# Substitutions in a minibinder against a DUF2513 protein

Target, a DUF2513 domain-containing protein from Flavobacteriaceae: MILDYDKIKLFLKIFIEDENPFLNTVEIFSKLNYNINNDIETKEVWHYLKLLSEQKLIECIEDKENLGFSFLGNGRIVCSVKKIRITNSGYQTYEIITTNKIWNKIKTPLKTFGVESLKQIPSLAIKIITESI

Starting minibinder, 92 residues: NRIRRIIMINERLIKEFKEDVEELEYLVEKGNASEETRLYLVFLQHDYDVLKEFVDEMSDDDDEEELEFVTDLLEEAIDFVEEVIEEVKRAA

Modelled complex:
Amino acid sequence: MILDYDKIKLFLKIFIEDENPFLNTVEIFSKLNYNINNDIETKEVWHYLKLLSEQKLIECIEDKENLGFSFLGNGRIVCSVKKIRITNSGYQTYEIITTNKIWNKIKTPLKTFGVESLKQIPSLAIKIITESI
Amino acid sequence: NRIRRIIMINERLIKEFKEDVEELEYLVEKGNASEETRLYLVFLQHDYDVLKEFVDEMSDDDDEEELEFVTDLLEEAIDFVEEVIEEVKRAA
Repeated sequence: MILDYDKIKLFLKIFIEDENPFLNTVEIFSKLNYNINNDIETKEVWHYLKLLSEQKLIECIEDKENLGFSFLGNGRIVCSVKKIRITNSGYQTYEIITTNKIWNKIKTPLKTFGVESLKQIPSLAIKIITESI
Repeated sequence: NRIRRIIMINERLIKEFKEDVEELEYLVEKGNASEETRLYLVFLQHDYDVLKEFVDEMSDDDDEEELEFVTDLLEEAIDFVEEVIEEVKRAA
């Protein structure tokens, strides 16, 4: 799957702009202006939260592997409310992908070699900056 | 085993749903008829509607034993949720 880095920016941004140390699931939908009754939007929230959690950029405080989404046999989604925070790696990743000079140098290599490993973005940024001198 | 898988998912799901209803009740007790409480209600209403729809679909096409088990798990939660949801709507 090809990552949409604009969506990744959006899903990290909502945690960074809030003064609270975490967001619950209700607040996440509200900040995205997404409607839980819209299955397309709800599946998108699940997809990006799961991706970010697998990459250790966010984590659920109560149970690090349970984001609260349950898919029923009829394809509908039930969403339990969980408290989620951004990690240090998530914050660093957001800074890098929103800094145009650094991001433009990283984006192409990242797509070539492992687009699924977002938590490696800070290391790659340091390497690229060091080599460009 | 398909039946065991469905039942386990529903049991955990019901437990978490009840926990969310308890949080809504706490928000109402705090006197929080605010945006937070209304948004929480939207979530719980969604989950309630989806769970009820799922049970209704099972009754049309599924094993009576499985239907009875799921219905029993949801019945207590549904009655409690309906009371809380109505209280929150009246307070708004």

The site combined a hydrophobic patch, formed by target V26, F29, I36, C79 and V81, with a strand surface carrying S70, L72, R76 and V78. In the starting design, binder helix 2 lay across both, while helix 1 added salt bridges, hydrogen bonds and some packing.

All structures and outcomes here are predictions from modeled interfaces, and none was measured. Each candidate was built on and compared with the parent, meaning the best design up to that point.

## 1. F54->Y

Binder F54, on helix 2, rested against target L72. With tyrosine there, the candidate ranked about level with the parent and was not kept. The ring still met L72 and also reached target G73 and N74, with no evident benefit.

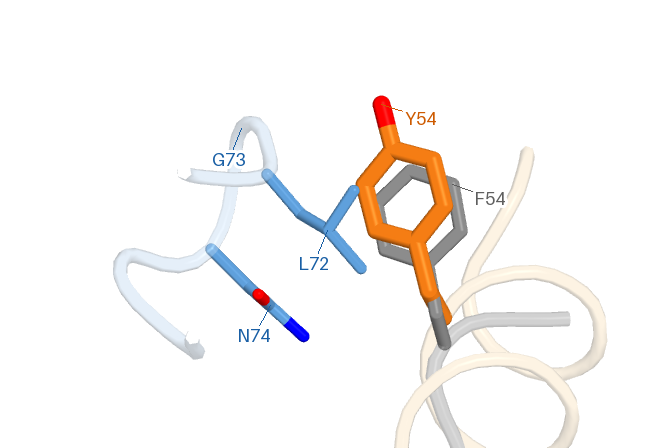
F54->Y with target L72, G73 and N74, showing the old side chain in gray, the new one in orange and target residues in blue. Here and below, any dashes link polar atoms that lie close in one sampled model; the discussion ignores those that don't recur across predictions.

## 2. F43->Y

On helix 2, binder F43 sat among target T25, V26, F29, I36 and C79. Tyrosine was predicted to destabilize the complex severely and was discarded. No reliable pose emerged, perhaps because the hydrophobic patch had neither room nor a hydrogen-bond partner for the hydroxyl.

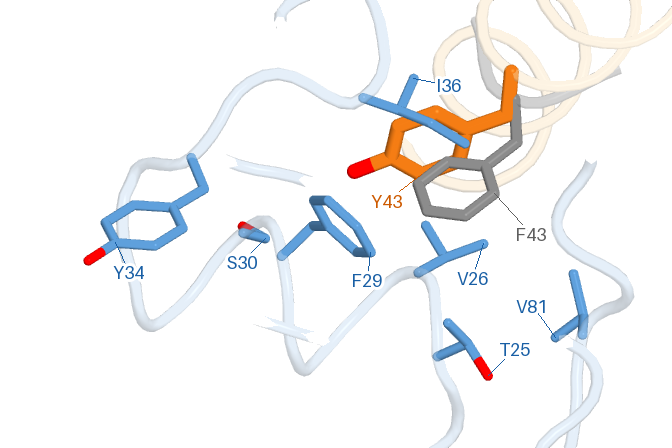
F43->Y laid onto the parent's pose, with target T25, V26, F29, S30, Y34, I36 and V81.

## 3. F43->V

Valine put a short, branched side chain where the same ring had filled the hydrophobic patch. The candidate ranked worse, so the parent stayed. V43 retained only target V26 and I36, although binder L39 gained contact with V26. Valine was probably too short to fill the space.

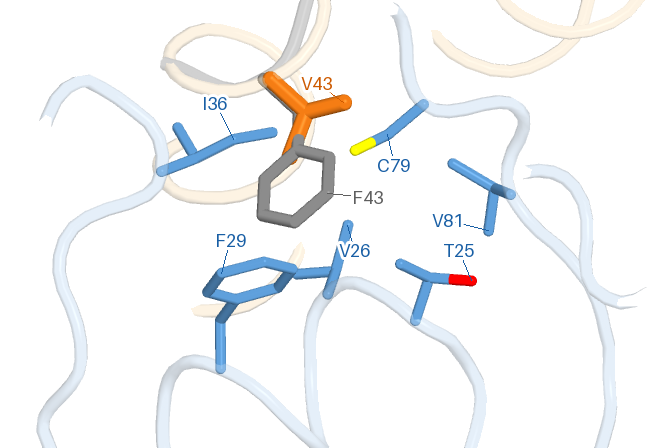
F43->V among target T25, V26, F29, I36, C79 and V81.

## 4. M8->R

Binder M8, on helix 1, had no consistent contact with the target. Arginine was predicted to stabilize the complex, and this candidate became the parent.

R8 had no regular partner either, but the pose shifted. Binder E36 and Y40 gained hydrogen bonds to target N24, and binder L39 met target V26, while binder E16 lost its contacts with target S80 and K82. Any benefit was presumably indirect, and the contacts did not show how arginine caused the shift.

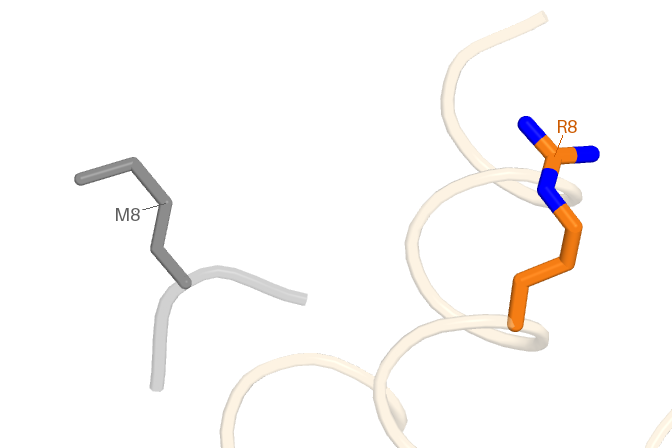
M8->R with the old binder laid onto the new pose and no target residue close enough to draw.

## 5. F43->L

In the new parent, binder F43 still touched target T25, V26, F29, I36 and C79. Leucine ranked better and was carried forward alongside R8.

L43 gave up T25 and F29, kept the others and reached target V81, while binder D47 gained packing against target C79. Leucine may have suited the patch by reaching farther than valine with less bulk than an aromatic ring, letting helix 2 settle against the strand.

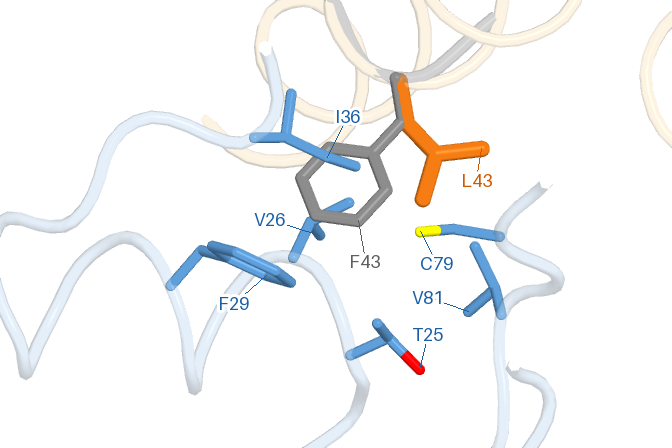
F43->L among target T25, V26, F29, I36, C79 and V81.

## 6. E57->M

Binder E57, on helix 2, had hydrogen-bonded to target N74 at the start but had no lasting contact in the parent. The methionine candidate ranked far worse and was dropped. It could not be placed confidently on the target. Losing a surface charge may have mattered, but the parent's contacts offered no explanation.

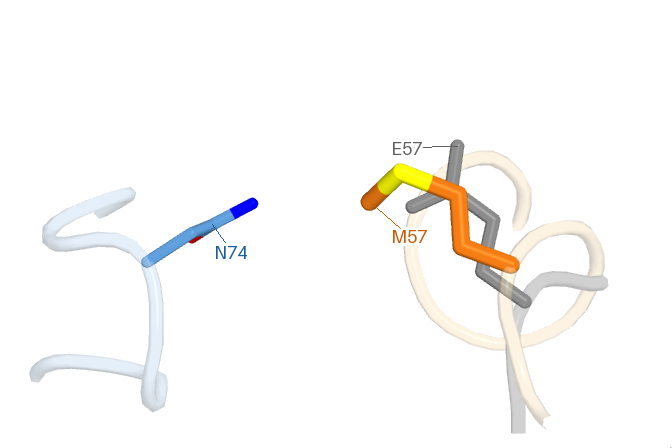
E57->M near target N74.

## 7. D49->S

Binder D49, also on helix 2, lacked a regular target partner. A large destabilization was predicted for serine, and the parent was retained. S49 likewise made no consistent contact, yet the pose moved, which suggested an indirect effect.

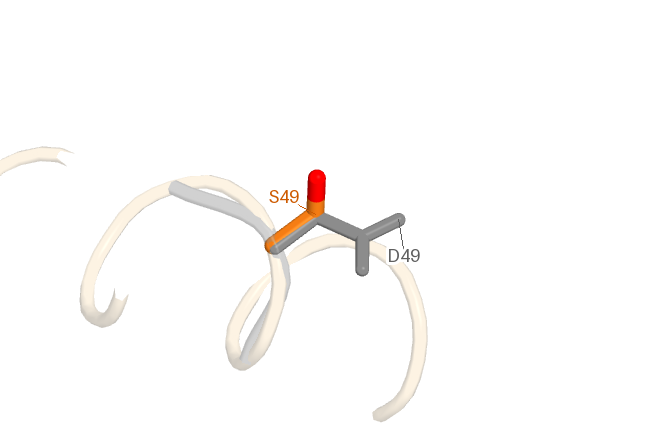
D49->S with the old binder laid onto the new pose and no target residue near enough to draw.

## 8. D47->Y

From helix 2, binder D47 lay against target V78 and C79 and hydrogen-bonded to the C79 backbone. Tyrosine ranked far worse and was rejected. The model found no dependable pose. A large ring probably could neither fit so close to the strand nor reproduce the carboxylate's hydrogen bond.

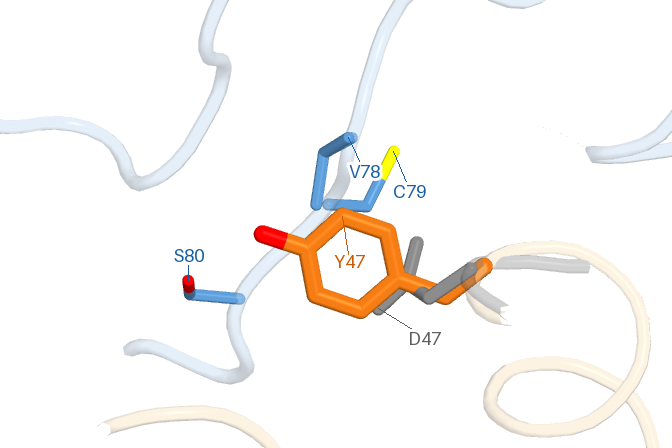
D47->Y laid onto the parent's pose, with target V78, C79 and S80.

## 9. L39->E

Binder L39, on helix 2, leaned on target V26. Glutamate was predicted to destabilize the complex greatly, so leucine stayed. The candidate's placement was uncertain. A negative charge would likely be a poor match for hydrophobic V26 and might also repel nearby target E27.

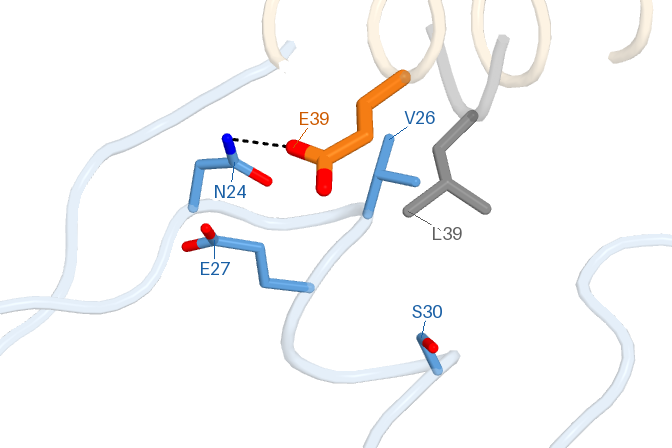
L39->E with target N24, V26, E27 and S30.

## 10. F54->L

Leucine replaced the binder ring that touched target L72. This candidate ranked worse and was set aside. L54 met target L72 and N74, and binder F69 also reached L72. However, binder D47 lost its packing against target C79, and binder E66 lost its hydrogen bond to target G73. Since tyrosine had been tolerated, the position appeared to favor an aromatic ring.

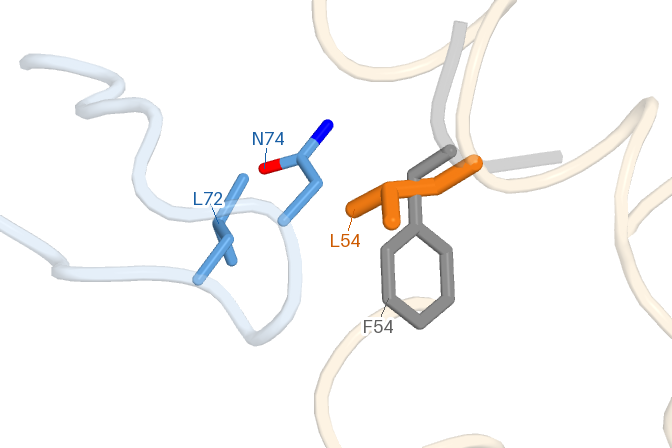
F54->L beside target L72 and N74.

## 11. E16->D

Binder E16, on helix 1, had originally engaged target N66, S80 and K82, but had no persistent contact in the parent. Shortening it to aspartate left the ranking essentially unchanged, and the parent stood. D16 made no regular contact either, consistent with a position now outside the interface.

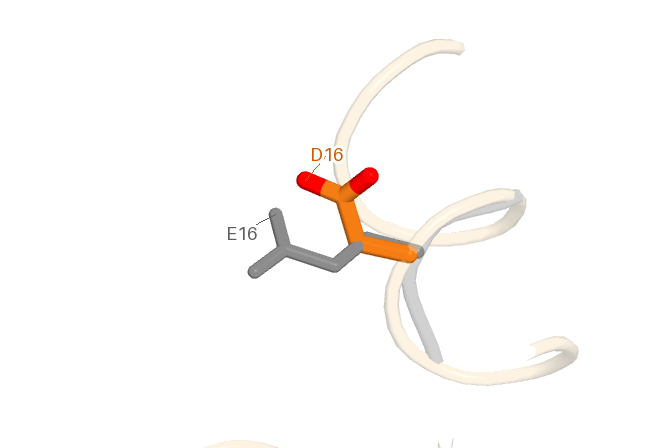
E16->D, with no target residue close enough to draw.

## 12. E66->N

On helix 3, binder E66 hydrogen-bonded to the backbone of target G73. Asparagine made little predicted difference and was not adopted. N66 had no stable target contact, so that bond seemed dispensable.

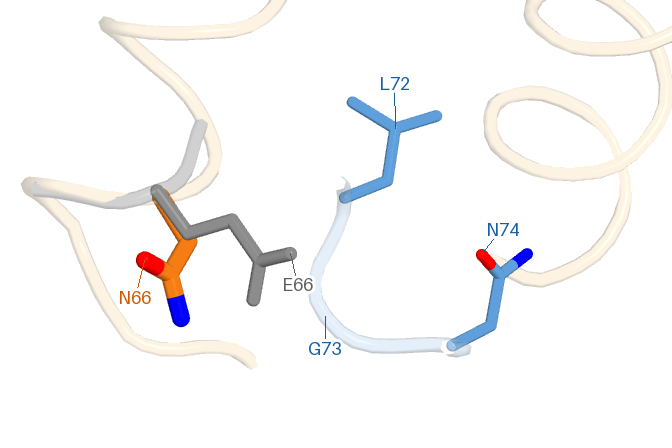
E66->N with target L72, G73 and N74.

## 13. E19->A

Binder E19, on helix 1, did not consistently touch the target. The alanine candidate ranked on a par with the parent, which was kept. A19 found no partner either, suggesting that this side chain contributed little to the interface.

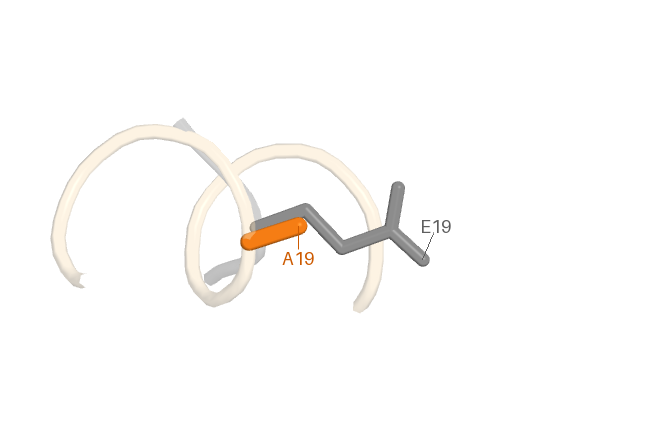
E19->A, with no target residue within drawing range.

## 14. E36->D

Binder E36, on helix 2, hydrogen-bonded to target N24 while sitting near the like charge of target E27. The prediction for aspartate was about neutral, and glutamate remained. D36 lost the bond and stayed close to E27, so the bond probably added little.

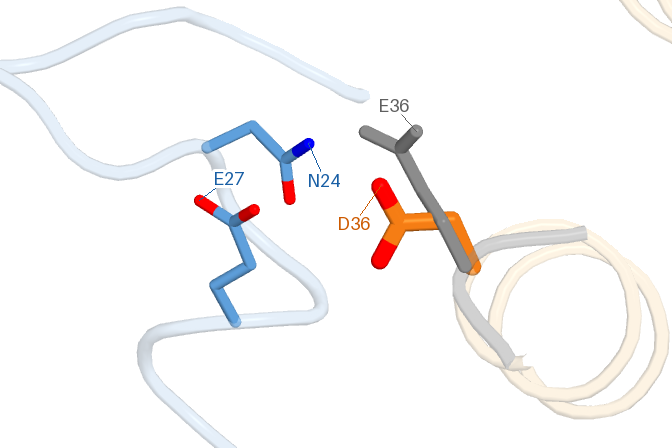
E36->D beside target N24 and E27.

## 15. D47->G

Glycine removed the binder side chain that touched target V78 and C79 and bonded to the C79 backbone. The substitution was predicted to be strongly destabilizing and was not kept. No trustworthy pose resulted. Together with the tyrosine result, this pointed to a need for aspartate's compact hydrogen-bonding group, though glycine may also have loosened helix 2.

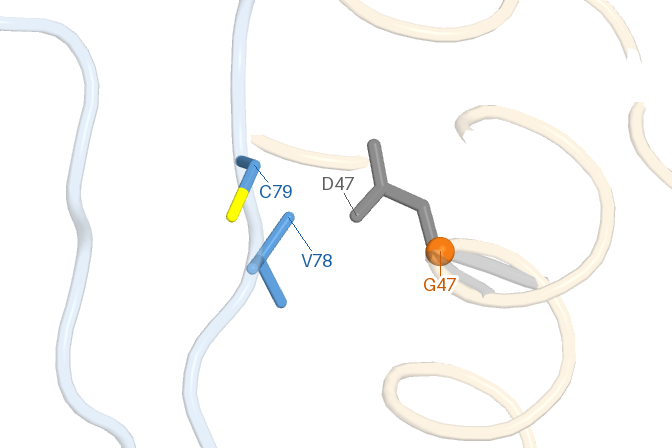
D47->G laid onto the parent's pose, with target V78 and C79.

## 16. E66->P

Proline replaced binder E66, the partner of the target G73 backbone. The candidate ranked far worse and was discarded. Its position on the target was unresolved. Because asparagine had lost the same bond harmlessly, the likelier cause was proline distorting helix 3.

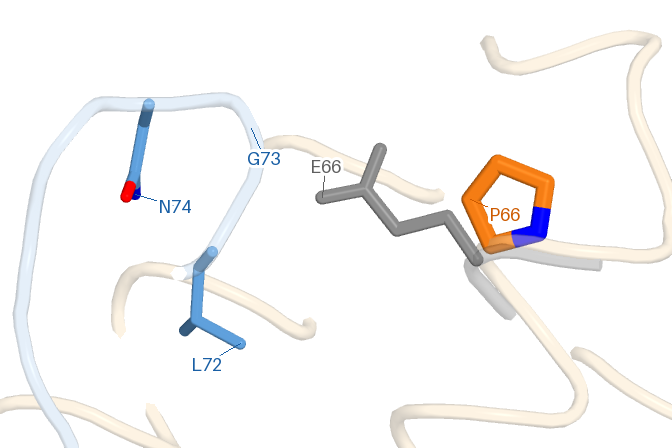
E66->P laid onto the parent's pose, with target L72, G73 and N74.

## 17. V70->Y

Binder V70, on helix 3, only grazed target L72. Tyrosine was predicted to destabilize the complex sharply, leaving the parent in place. Y70 did pack against L72, but binder D47 lost its packing with target C79, binder E66 its bond to target G73, and binder F69 its contact with target S70. The bulky ring may have pried neighboring surfaces apart.

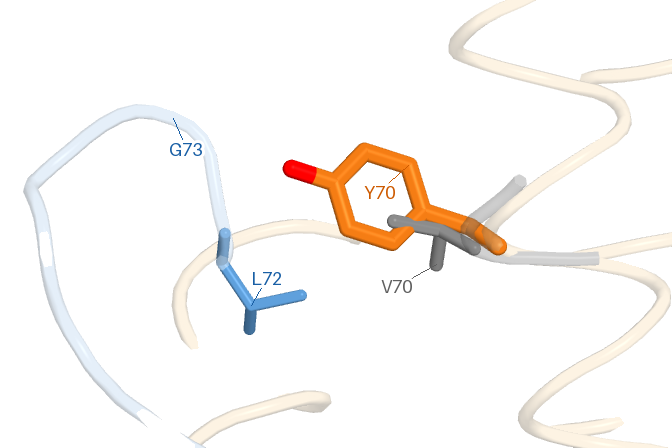
V70->Y near target L72 and G73.

## 18. L73->F

Binder L73, on helix 3, covered target S70 and V78. Phenylalanine ranked about the same and was not carried forward. F73 kept V78 and traded S70 for target C79, while binder F69 gained target L72. This spot apparently accommodated either hydrophobic side chain.

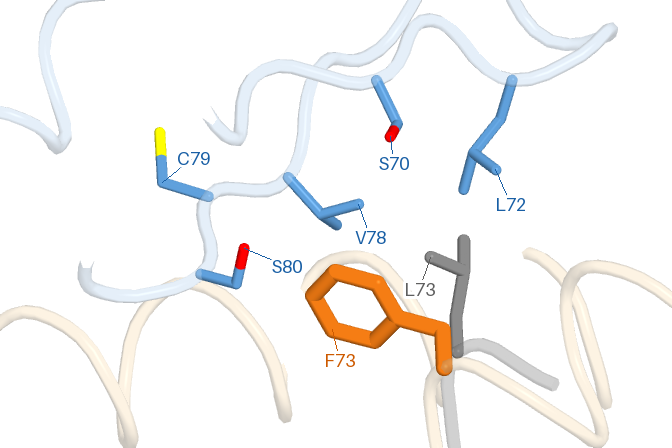
L73->F with target S70, L72, V78, C79 and S80.

## The final design

The best design carried M8->R + F43->L. It ranked far better than the start, and its interface was predicted with confidence.

Final sequence: NRIRRIIRINERLIKEFKEDVEELEYLVEKGNASEETRLYLVLLQHDYDVLKEFVDEMSDDDDEEELEFVTDLLEEAIDFVEEVIEEVKRAA

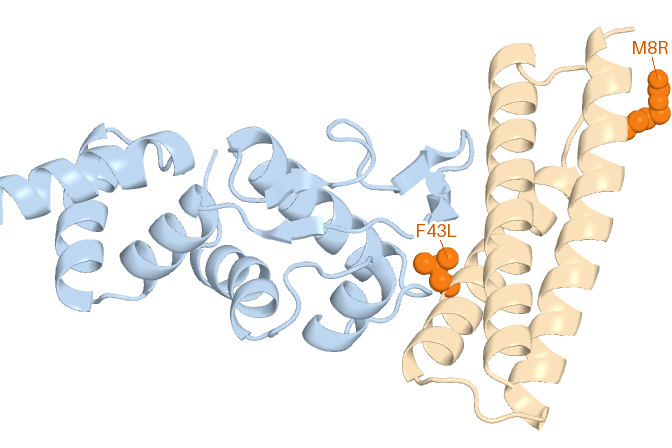
The final complex, with the target pale blue, the binder pale orange and the side chains from M8->R + F43->L as orange spheres.

## What this target wants from a binder

The predictions favored an interface centered on binder helix 2. They preferred leucine at 43 against target V26, I36, C79 and V81, aspartate at 47 bonded to the target C79 backbone, hydrophobic leucine at 39 over target V26, and an aromatic ring at 54 against target L72. Away from the interface, they favored arginine over methionine at binder position 8.

Binder Y40, H46, V50, L51 and E53 made further modeled contacts but were never varied. Helix 3 added packing through F69, L73 and F80, with phenylalanine tolerated at 73. The hydrogen bonds from binder E36 and E66 each appeared optional.

On the binder, the predictions disfavored tyrosine or valine at 43, tyrosine or glycine at 47, glutamate at 39, leucine at 54, proline at 66 and bulky tyrosine at 70. They also penalized D49->S and E57->M heavily, so a residue without a target contact was not necessarily free to change.